User: The target is a polymerase nucleotidyl transferase domain-containing protein from Nitrospirota.

Target sequence: MEVKKTIDIQKLIKICRRHKINFLAIFGSYARGDYSEKSDLDLLIRFSEEVDDEITLLDFVGIEQELSEELQVKVDLLTEDSISPYIKKYIMDDLKVIYNEG

Starting antibody Fv, each chain numbered sequentially: VH: EVKLVESGGGLVKPGGSLKLSCAASGFTSKLALWSWVRQTPEKRLEWVVSIIDDSNPYYLDSVKGRFTVSRDNARNILYLQMTSLRSEDTAMYFCAREQPGPSKDAYSMLVWGAGTSVTVSS VL: DVLMTQTPLSLPVSLGDQASISCRSSQTLLYDDGNSYLDWFLQKPGQSPKLLIYKASNRASGVPDRFSGSGSGTDFTLKISRVEAEDLGVYYCFQNLELPRTFGGGTKLEIK

Folding the sequences together gives this model.
Amino acid sequence: MEVKKTIDIQKLIKICRRHKINFLAIFGSYARGDYSEKSDLDLLIRFSEEVDDEITLLDFVGIEQELSEELQVKVDLLTEDSISPYIKKYIMDDLKVIYNEG
Amino acid sequence: EVKLVESGGGLVKPGGSLKLSCAASGFTSKLALWSWVRQTPEKRLEWVVSIIDDSNPYYLDSVKGRFTVSRDNARNILYLQMTSLRSEDTAMYFCAREQPGPSKDAYSMLVWGAGTSVTVSS
Amino acid sequence: DVLMTQTPLSLPVSLGDQASISCRSSQTLLYDDGNSYLDWFLQKPGQSPKLLIYKASNRASGVPDRFSGSGSGTDFTLKISRVEAEDLGVYYCFQNLELPRTFGGGTKLEIK
Repeated sequence: MEVKKTIDIQKLIKICRRHKINFLAIFGSYARGDYSEKSDLDLLIRFSEEVDDEITLLDFVGIEQELSEELQVKVDLLTEDSISPYIKKYIMDDLKVIYNEG
Repeated sequence: EVKLVESGGGLVKPGGSLKLSCAASGFTSKLALWSWVRQTPEKRLEWVVSIIDDSNPYYLDSVKGRFTVSRDNARNILYLQMTSLRSEDTAMYFCAREQPGPSKDAYSMLVWGAGTSVTVSS
Repeated sequence: DVLMTQTPLSLPVSLGDQASISCRSSQTLLYDDGNSYLDWFLQKPGQSPKLLIYKASNRASGVPDRFSGSGSGTDFTLKISRVEAEDLGVYYCFQNLELPRTFGGGTKLEIK
């Protein structure tokens, strides 16, 4: 019987909404379904305009750490506006949007 | 703080082989374009190869079939295996990697190491 | 490959002068997000290149405001309003849109 660790999607959404994240997507192995126990959870996000200018690097690392602890998986957090066009094109093939309120 | 340290350069004869290493520390994401860039004695910069993860590297045409990039994600090391070296491969070889961050911080920019020198001569 | 053409190749100046460097790409660097993916680097003697300007007009952290970038699409300019001794070196434009990523040939900023 194959039993893979599943991600608590409702908890993920709740934490992201609390931090005013209005776009959330999964990419990489979790989006493809080929992840292992050692795989990172790769997230692409966008903060709402009301907080985007105020998020510091310390805040960003803190959100990433909170997500990792609460979901019990290493989270690799990327913002939509901070990645290069090549990286963006690379991840779009696998992208699975969870919500987009923007 | 992000840092890249190259090593493995040296003097080799034409037709020889050399393996370069680039150790990375302080980067916040494993998903970043990681590259070898070389600077010729004439000071031209050439993008030698890029890789995001273990798949689909993009090589400069003149090095295809002779150079192989690989990475060790557990140790955060990027390698460049060079074979069939030619005099035109003589250059300072830099390691370069993107550093993602929050959107307002704009740290999705290229971080460079100090470089390692490769000289191919008889 | 995207060809990057810089002019001039050498730019002699006196300290305090304004300097201007041109870069042209063989195809548009404008992406569908509205940004032009053109960066400027300065390489001082004995050092690795250092980022000055990204996405055509944004100064990297710690870069003095005497540096400004402008342009969109295929034509770009780097300006230095008052050249200081620490600004001397070789300037490269760099396209960060297509693979292979490519550099201009460089412009050496030097004292007359």

All structures and binding outcomes discussed here are computed, not measured.

Would H:Ile52→Glu, H:Pro102→Phe and H:Lys104→Thr, in the heavy chain, tighten or loosen the predicted grip on the target?

Expert: Loosen it greatly. In the starting baseline, H:Ile52 in CDR-H2 rests against the target's Tyr86, Ile87 and Tyr90 (target residues carry no prefix). In CDR-H3, H:Pro102 meets Thr56, Leu57 and Phe60, and H:Lys104 lies along Asp52. The candidate cannot be placed reliably, so its contacts are unknown. Burying glutamate among hydrophobic side chains could be costly, but any of the mutations may be responsible.

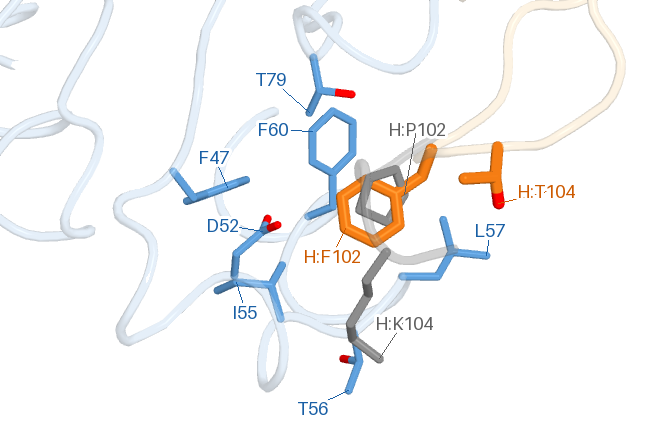
H:Pro102→Phe and H:Lys104→Thr with target Asp52, Leu57 and Phe60, showing old side chains in gray, new ones in orange and the target's in blue. These views use one predicted model apiece and draw its polar contacts as dashes; the text follows the consensus of the predictions, so the two can differ.

User: Would H:Leu33→Ile and H:Ser103→Ala, with L:Arg101→Lys in the light chain, be considered affinity-maturing?

Expert: No, they erode predicted affinity. H:Ile33 in CDR-H1 trades Tyr86 for Ile87, H:Ala103 settles against Asp81, which serine only grazed, and L:Lys101 gives up a faint touch on Ser84. Hydrogen bonds from H:Ser29 and the H:Lys30 backbone to Asp76 also disappear, which may contribute.

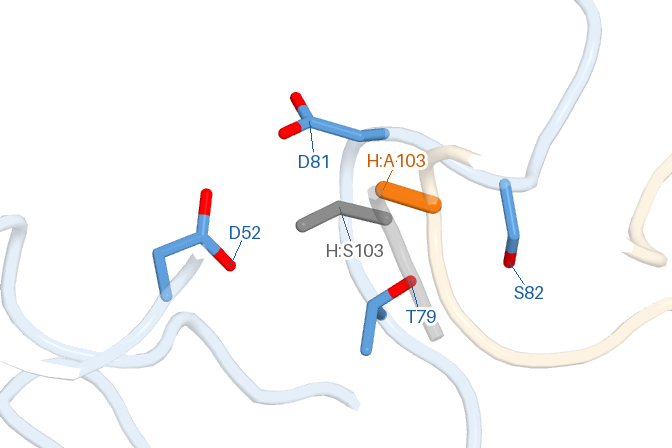
H:Ser103→Ala with target Asp52, Thr79, Asp81 and Ser82.

User: If H:Thr28→Lys, H:Gly101→His and L:Tyr31→Phe went in, would the complex be more or less stable?

Expert: Less stable, by prediction. The H:Gly101 backbone hydrogen-bonds to Thr79 and Ser82; histidine loses those bonds and leans on Leu57, perhaps because its bulk shifts the loop. H:Lys28 stays peripheral, L:Phe31 keeps tyrosine's contact with Pro85, and H:Lys30 loses its bond to Asp76.

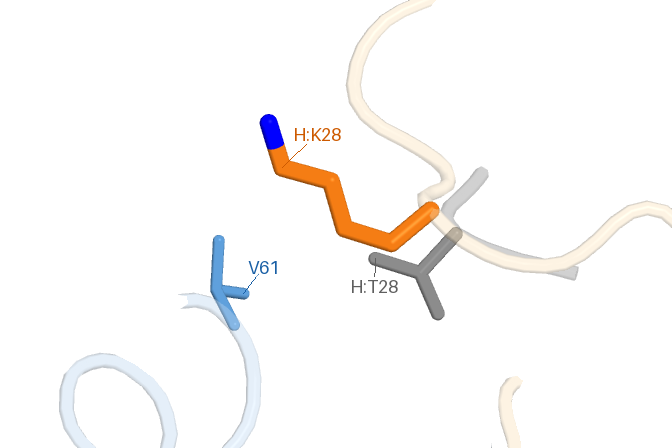
H:Thr28→Lys with target Val61.

User: Does the candidate with H:Lys104→Leu, L:Lys55→Glu and L:Leu99→Asn show enhanced affinity over the baseline?

Expert: No, predicted affinity is sharply diminished, and no dependable binding arrangement emerges. Originally H:Lys104 touches Asp52, L:Lys55 in CDR-L2 skims Asp81, and L:Leu99 in CDR-L3 sits against Tyr86. Removing positive charges near acidic residues and making a hydrophobic contact polar are both plausible costs.

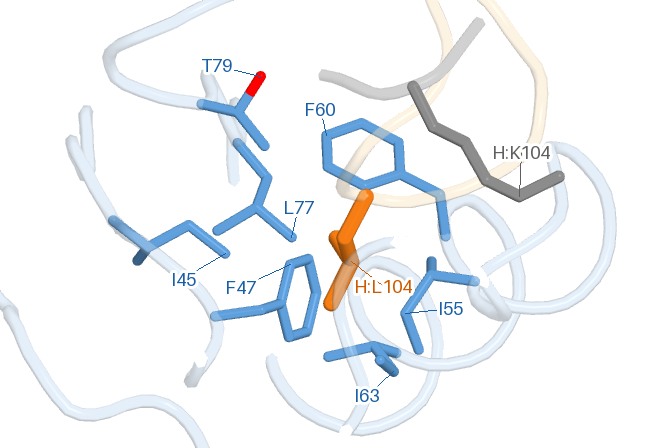
H:Lys104→Leu, laid onto the earlier design's pose, with target Phe47, Ile55, Phe60 and Leu77.

User: Describe the change in predicted affinity from H:Lys30→Arg, H:Ser103→Asn and L:Tyr31→Ile.

Expert: Predicted affinity falls. H:Arg30 swaps contact with Asp40 for a salt bridge to Asp42, keeping its backbone bond to Asp76. H:Asn103 gains hydrogen bonds to the backbone of Asp52 and Ile55, and L:Ile31 still meets Pro85. These favorable-looking contacts do not explain the decline.

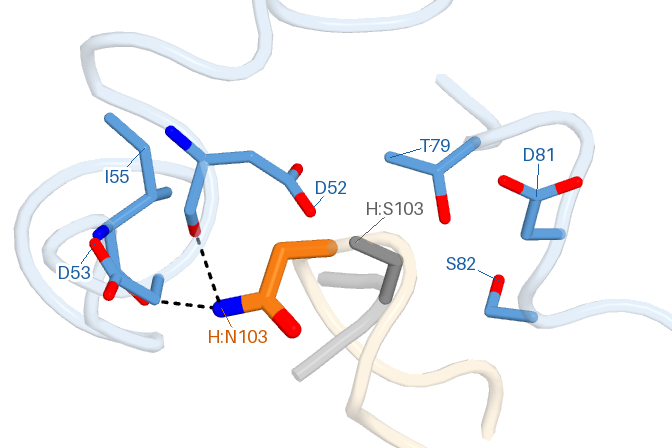
H:Ser103→Asn with target Asp52, Asp53, Ile55 and Asp81.

User: How does L:Leu99→Ile fare against the baseline?

Expert: It is predicted to fare worse. Isoleucine keeps Tyr86 and adds Lys89, yet H:Ser29 loses its hydrogen bond to Asp76. Since this mutation stands alone, shape appears to matter here: branching closer to the backbone may subtly reseat the antibody.

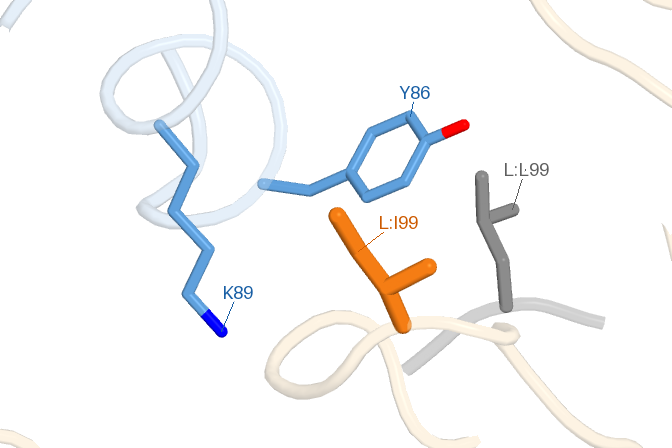
L:Leu99→Ile with target Tyr86 and Lys89.

User: Would H:Pro102→Tyr, H:Asp105→Lys and H:Tyr107→Gln tighten or loosen the grip?

Expert: Tighten it, in the prediction, and this candidate becomes the baseline. H:Tyr102 covers proline's Thr56, Leu57 and Phe60, and reaches Ile55 too. Its hydroxyl hydrogen-bonds to the Leu57 backbone, and its own backbone bonds to Ser82. Positions 105 and 107 previously made no lasting contact; now H:Lys105 brushes Asp53, while H:Gln107 bonds to the Asp81 backbone and touches Ser82. Better filling and charge matching could both help, though the credit cannot be divided.

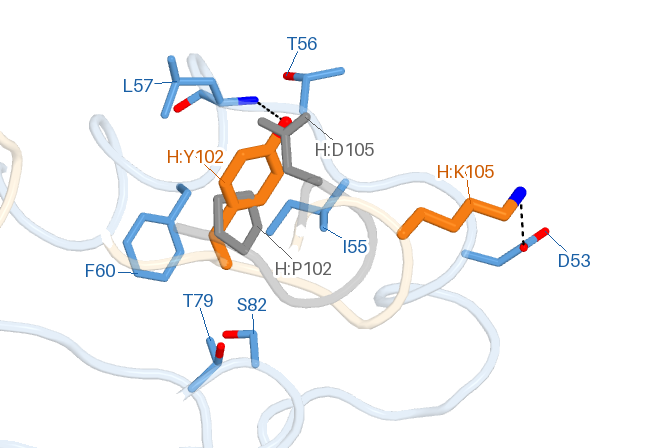
H:Pro102→Tyr and H:Asp105→Lys with target Asp53, Ile55, Leu57, Phe60 and Ser82.

User: Would H:Ser108→Ile count as affinity-maturing?

Expert: No, it is expected to erode affinity. This CDR-H3 serine hydrogen-bonds to the Ser82 backbone. Isoleucine cannot, and instead presses against Ile83 and Ser84, while H:Gln107 loses Ser82 and H:Lys30 loses Asp76. A small polar side chain seems to suit this target loop better than added hydrophobic bulk.

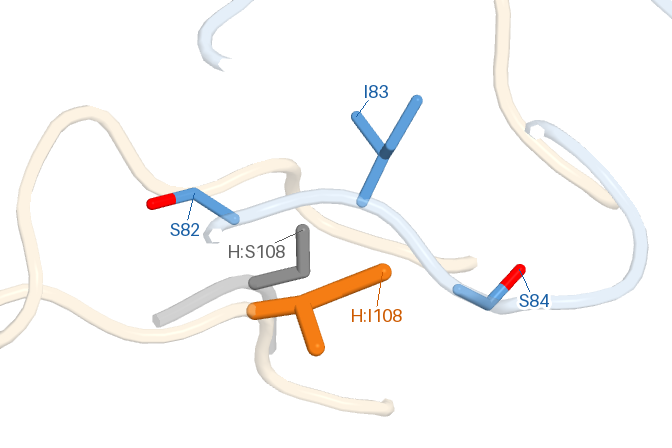
H:Ser108→Ile with target Ser82, Ile83 and Ser84.

User: With H:Tyr102→Leu, H:Lys105→Thr and L:Tyr31→Glu, would the complex be more or less stable?

Expert: Much less stable, as modelled. H:Leu102 retains only Leu57 and Phe60, without tyrosine's hydrogen bonds. L:Glu31 scarcely reaches Pro85, where an aromatic ring had rested, and H:Thr105 stays marginal beside Asp52 and Asp53. H:Gln107 also lets go of Asp81 and Ser82, so the damage may have several sources.

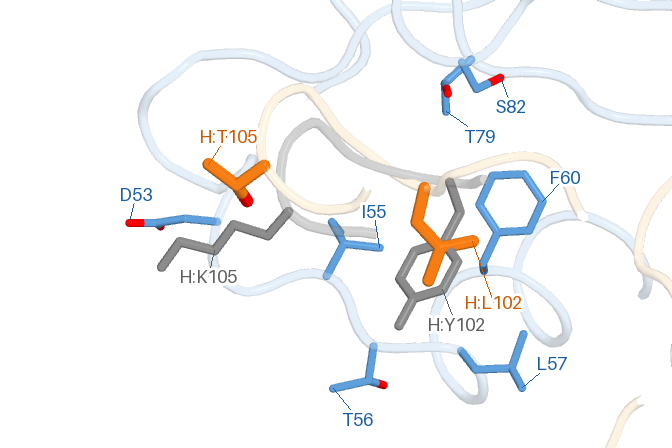
H:Tyr102→Leu and H:Lys105→Thr with target Asp53, Ile55, Leu57 and Phe60.

User: Do H:Gly101→Ser, L:Glu98→Asp and L:Leu99→Gln enhance affinity over the baseline?

Expert: No, computed affinity is greatly diminished. H:Ser101 keeps the backbone bond to Ser82 and adds Thr79, L:Gln99 adds a hydrogen bond to its existing partner Tyr86, and light-chain position 98 remains out of contact. However, H:Glu98 loses its bond to Ser84, and H:Ser29 and H:Lys30 lose theirs to Asp76. The local gains may come at the expense of the wider fit.

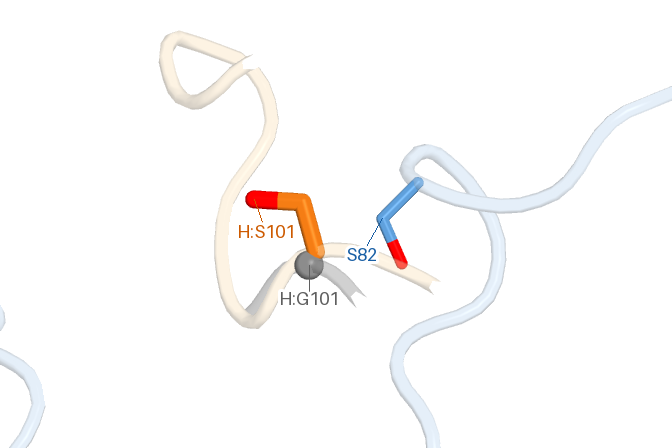
H:Gly101→Ser with target Ser82.

User: What happens to predicted affinity with H:Leu31→Ile, H:Tyr102→Thr and L:Leu99→Glu?

Expert: It falls. H:Ile31 preserves leucine's contacts with Phe27, Leu78 and Tyr90 and adds a backbone bond to Asp76, while L:Glu99 still lies against Tyr86. H:Thr102 loses Ile55, Thr56 and tyrosine's hydrogen bonds. That is the most visible loss, although placing a charge against Tyr86 could also hurt.

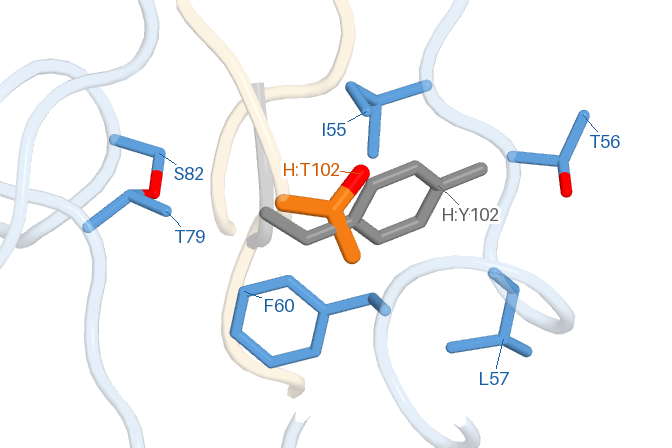
H:Tyr102→Thr with target Ile55, Thr56, Leu57 and Phe60.

User: Briefly, how does H:Tyr102→Val fare against the baseline?

Expert: Far worse, according to the prediction. Valine touches only Leu57 and Phe60 and makes none of tyrosine's hydrogen bonds; the CDR-H1 bonds to Asp76 vanish too. This isolates position 102 and suggests that hydrophobicity is insufficient without tyrosine's reach and polar tip.

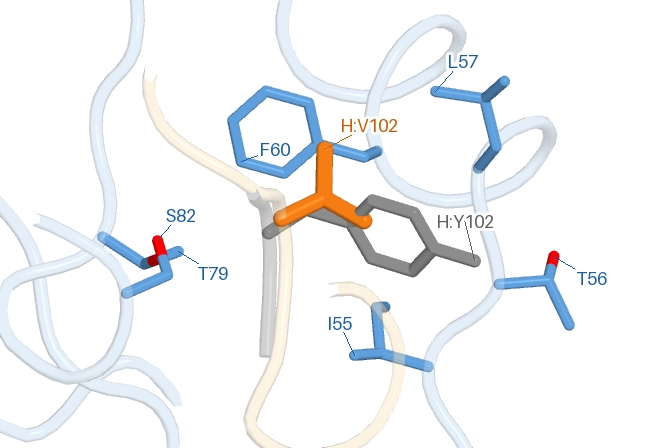
H:Tyr102→Val with target Ile55, Leu57, Phe60 and Ser82.

User: Would H:Met109→Ala tighten or loosen the grip?

Expert: It is predicted to tighten it, and the mutation joins the baseline. Neither methionine nor alanine maintains contact with the target, so the contacts offer no explanation. A smaller side chain might let CDR-H3 settle more favorably, but that is conjecture.

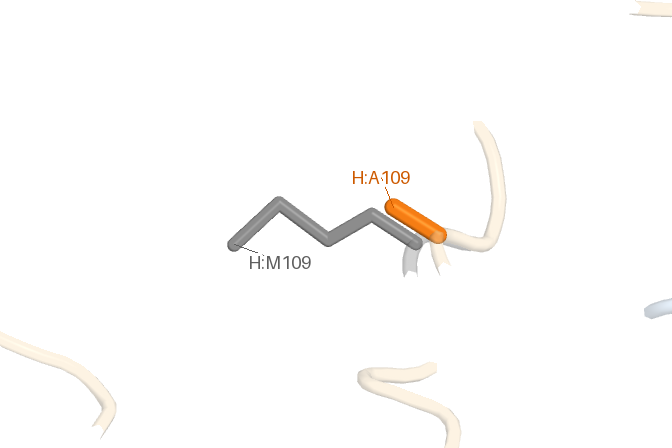
H:Met109→Ala, with no target residue close enough to be drawn.

User: Would H:Ser29→Lys, H:Pro100→Gln and L:Arg101→Tyr be considered affinity-maturing?

Expert: Yes, they mature predicted affinity, and all enter the baseline. H:Lys29 exchanges serine's bond to Asp76 for a salt bridge with Glu64, a hydrogen bond to the Leu77 backbone and contact with Leu78. Lysine's long hydrocarbon stem and charged tip plausibly suit this mixed surface. H:Gln100 keeps proline's contact with Leu78, L:Tyr101 just reaches Tyr86, and H:Tyr102 gains a backbone bond to Thr79. No mutation's share is isolated.

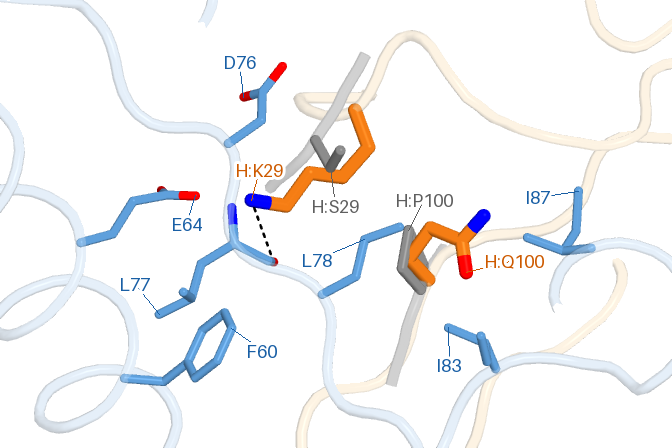
H:Ser29→Lys and H:Pro100→Gln with target Glu64, Asp76, Leu77 and Leu78.

User: If H:Lys29→Val, H:Ile52→Tyr and H:Gln100→Val went in, would the complex be more or less stable?

Expert: Far less stable, by prediction. H:Val29 forfeits the salt bridge and hydrogen bond, and both valines merely graze Leu78. H:Tyr52 keeps Tyr90 but loses Tyr86 and Ile87, perhaps because its ring fits poorly where isoleucine nestled. H:Tyr102 also loses its backbone bonds to Thr79 and Ser82. The baseline stands.

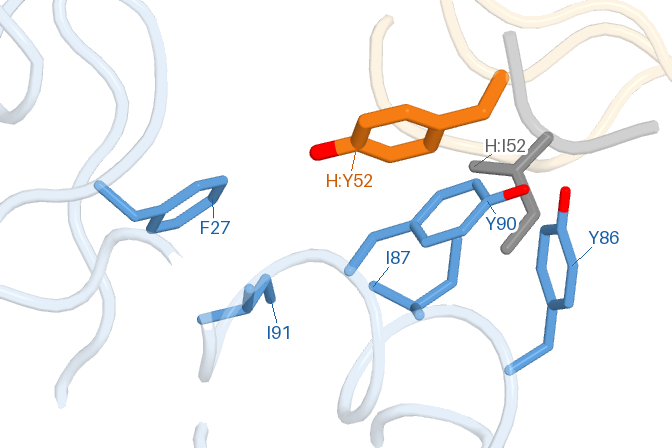
H:Ile52→Tyr with target Tyr86, Ile87 and Tyr90.

User: Which design is best overall, and what does this target want?

Expert: The best carries H:Ser29→Lys, H:Pro100→Gln, H:Pro102→Tyr, H:Asp105→Lys, H:Tyr107→Gln, H:Met109→Ala and L:Arg101→Tyr. It is predicted to bind far better than the start, with a confidently modelled interface.

Its sequence: VH: EVKLVESGGGLVKPGGSLKLSCAASGFTKKLALWSWVRQTPEKRLEWVVSIIDDSNPYYLDSVKGRFTVSRDNARNILYLQMTSLRSEDTAMYFCAREQQGYSKKAQSALVWGAGTSVTVSS VL: DVLMTQTPLSLPVSLGDQASISCRSSQTLLYDDGNSYLDWFLQKPGQSPKLLIYKASNRASGVPDRFSGSGSGTDFTLKISRVEAEDLGVYYCFQNLELPYTFGGGTKLEIK

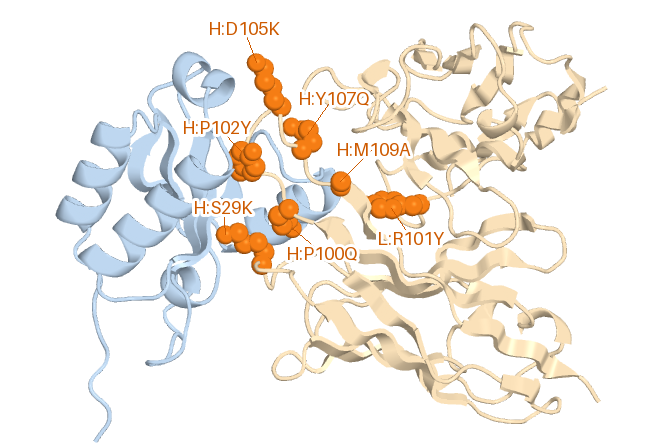
The whole final complex, with the target pale blue, the binder pale orange and side chains that differ from the start as orange spheres.

The predictions favor tyrosine at H:102, spanning Ile55 to Phe60 and bonding to the target's backbone. Around it, they favor glycine at H:101, glutamine at H:107 and serine at H:108 for hydrogen bonds to Asp81 and Ser82, with H:Glu98 bonding to Ser84. Alanine is preferred to methionine at H:109, outside the contact surface.

Lysines appear to suit the acidic edges: H:Lys29 pairs with Glu64, H:Lys104 with Glu49, and H:Lys105 bonds to the Asp53 backbone. The helix from Pro85 to Tyr90 is best served by hydrophobic partners, namely H:Leu31, H:Leu33, H:Ile52, L:Tyr31, L:Tyr37, L:Leu97 and L:Leu99, alongside H:Asp53's hydrogen bond to Tyr90.

The clearest changes to avoid, each tested alone, are valine at H:102 and isoleucine at H:108 or L:99. Replacing H:Gly101, H:Ile52, H:Lys104 or L:Tyr31 also looks risky, though only on evidence from combined mutations. Extra local contacts do not ensure better predicted binding, especially when bonds elsewhere give way.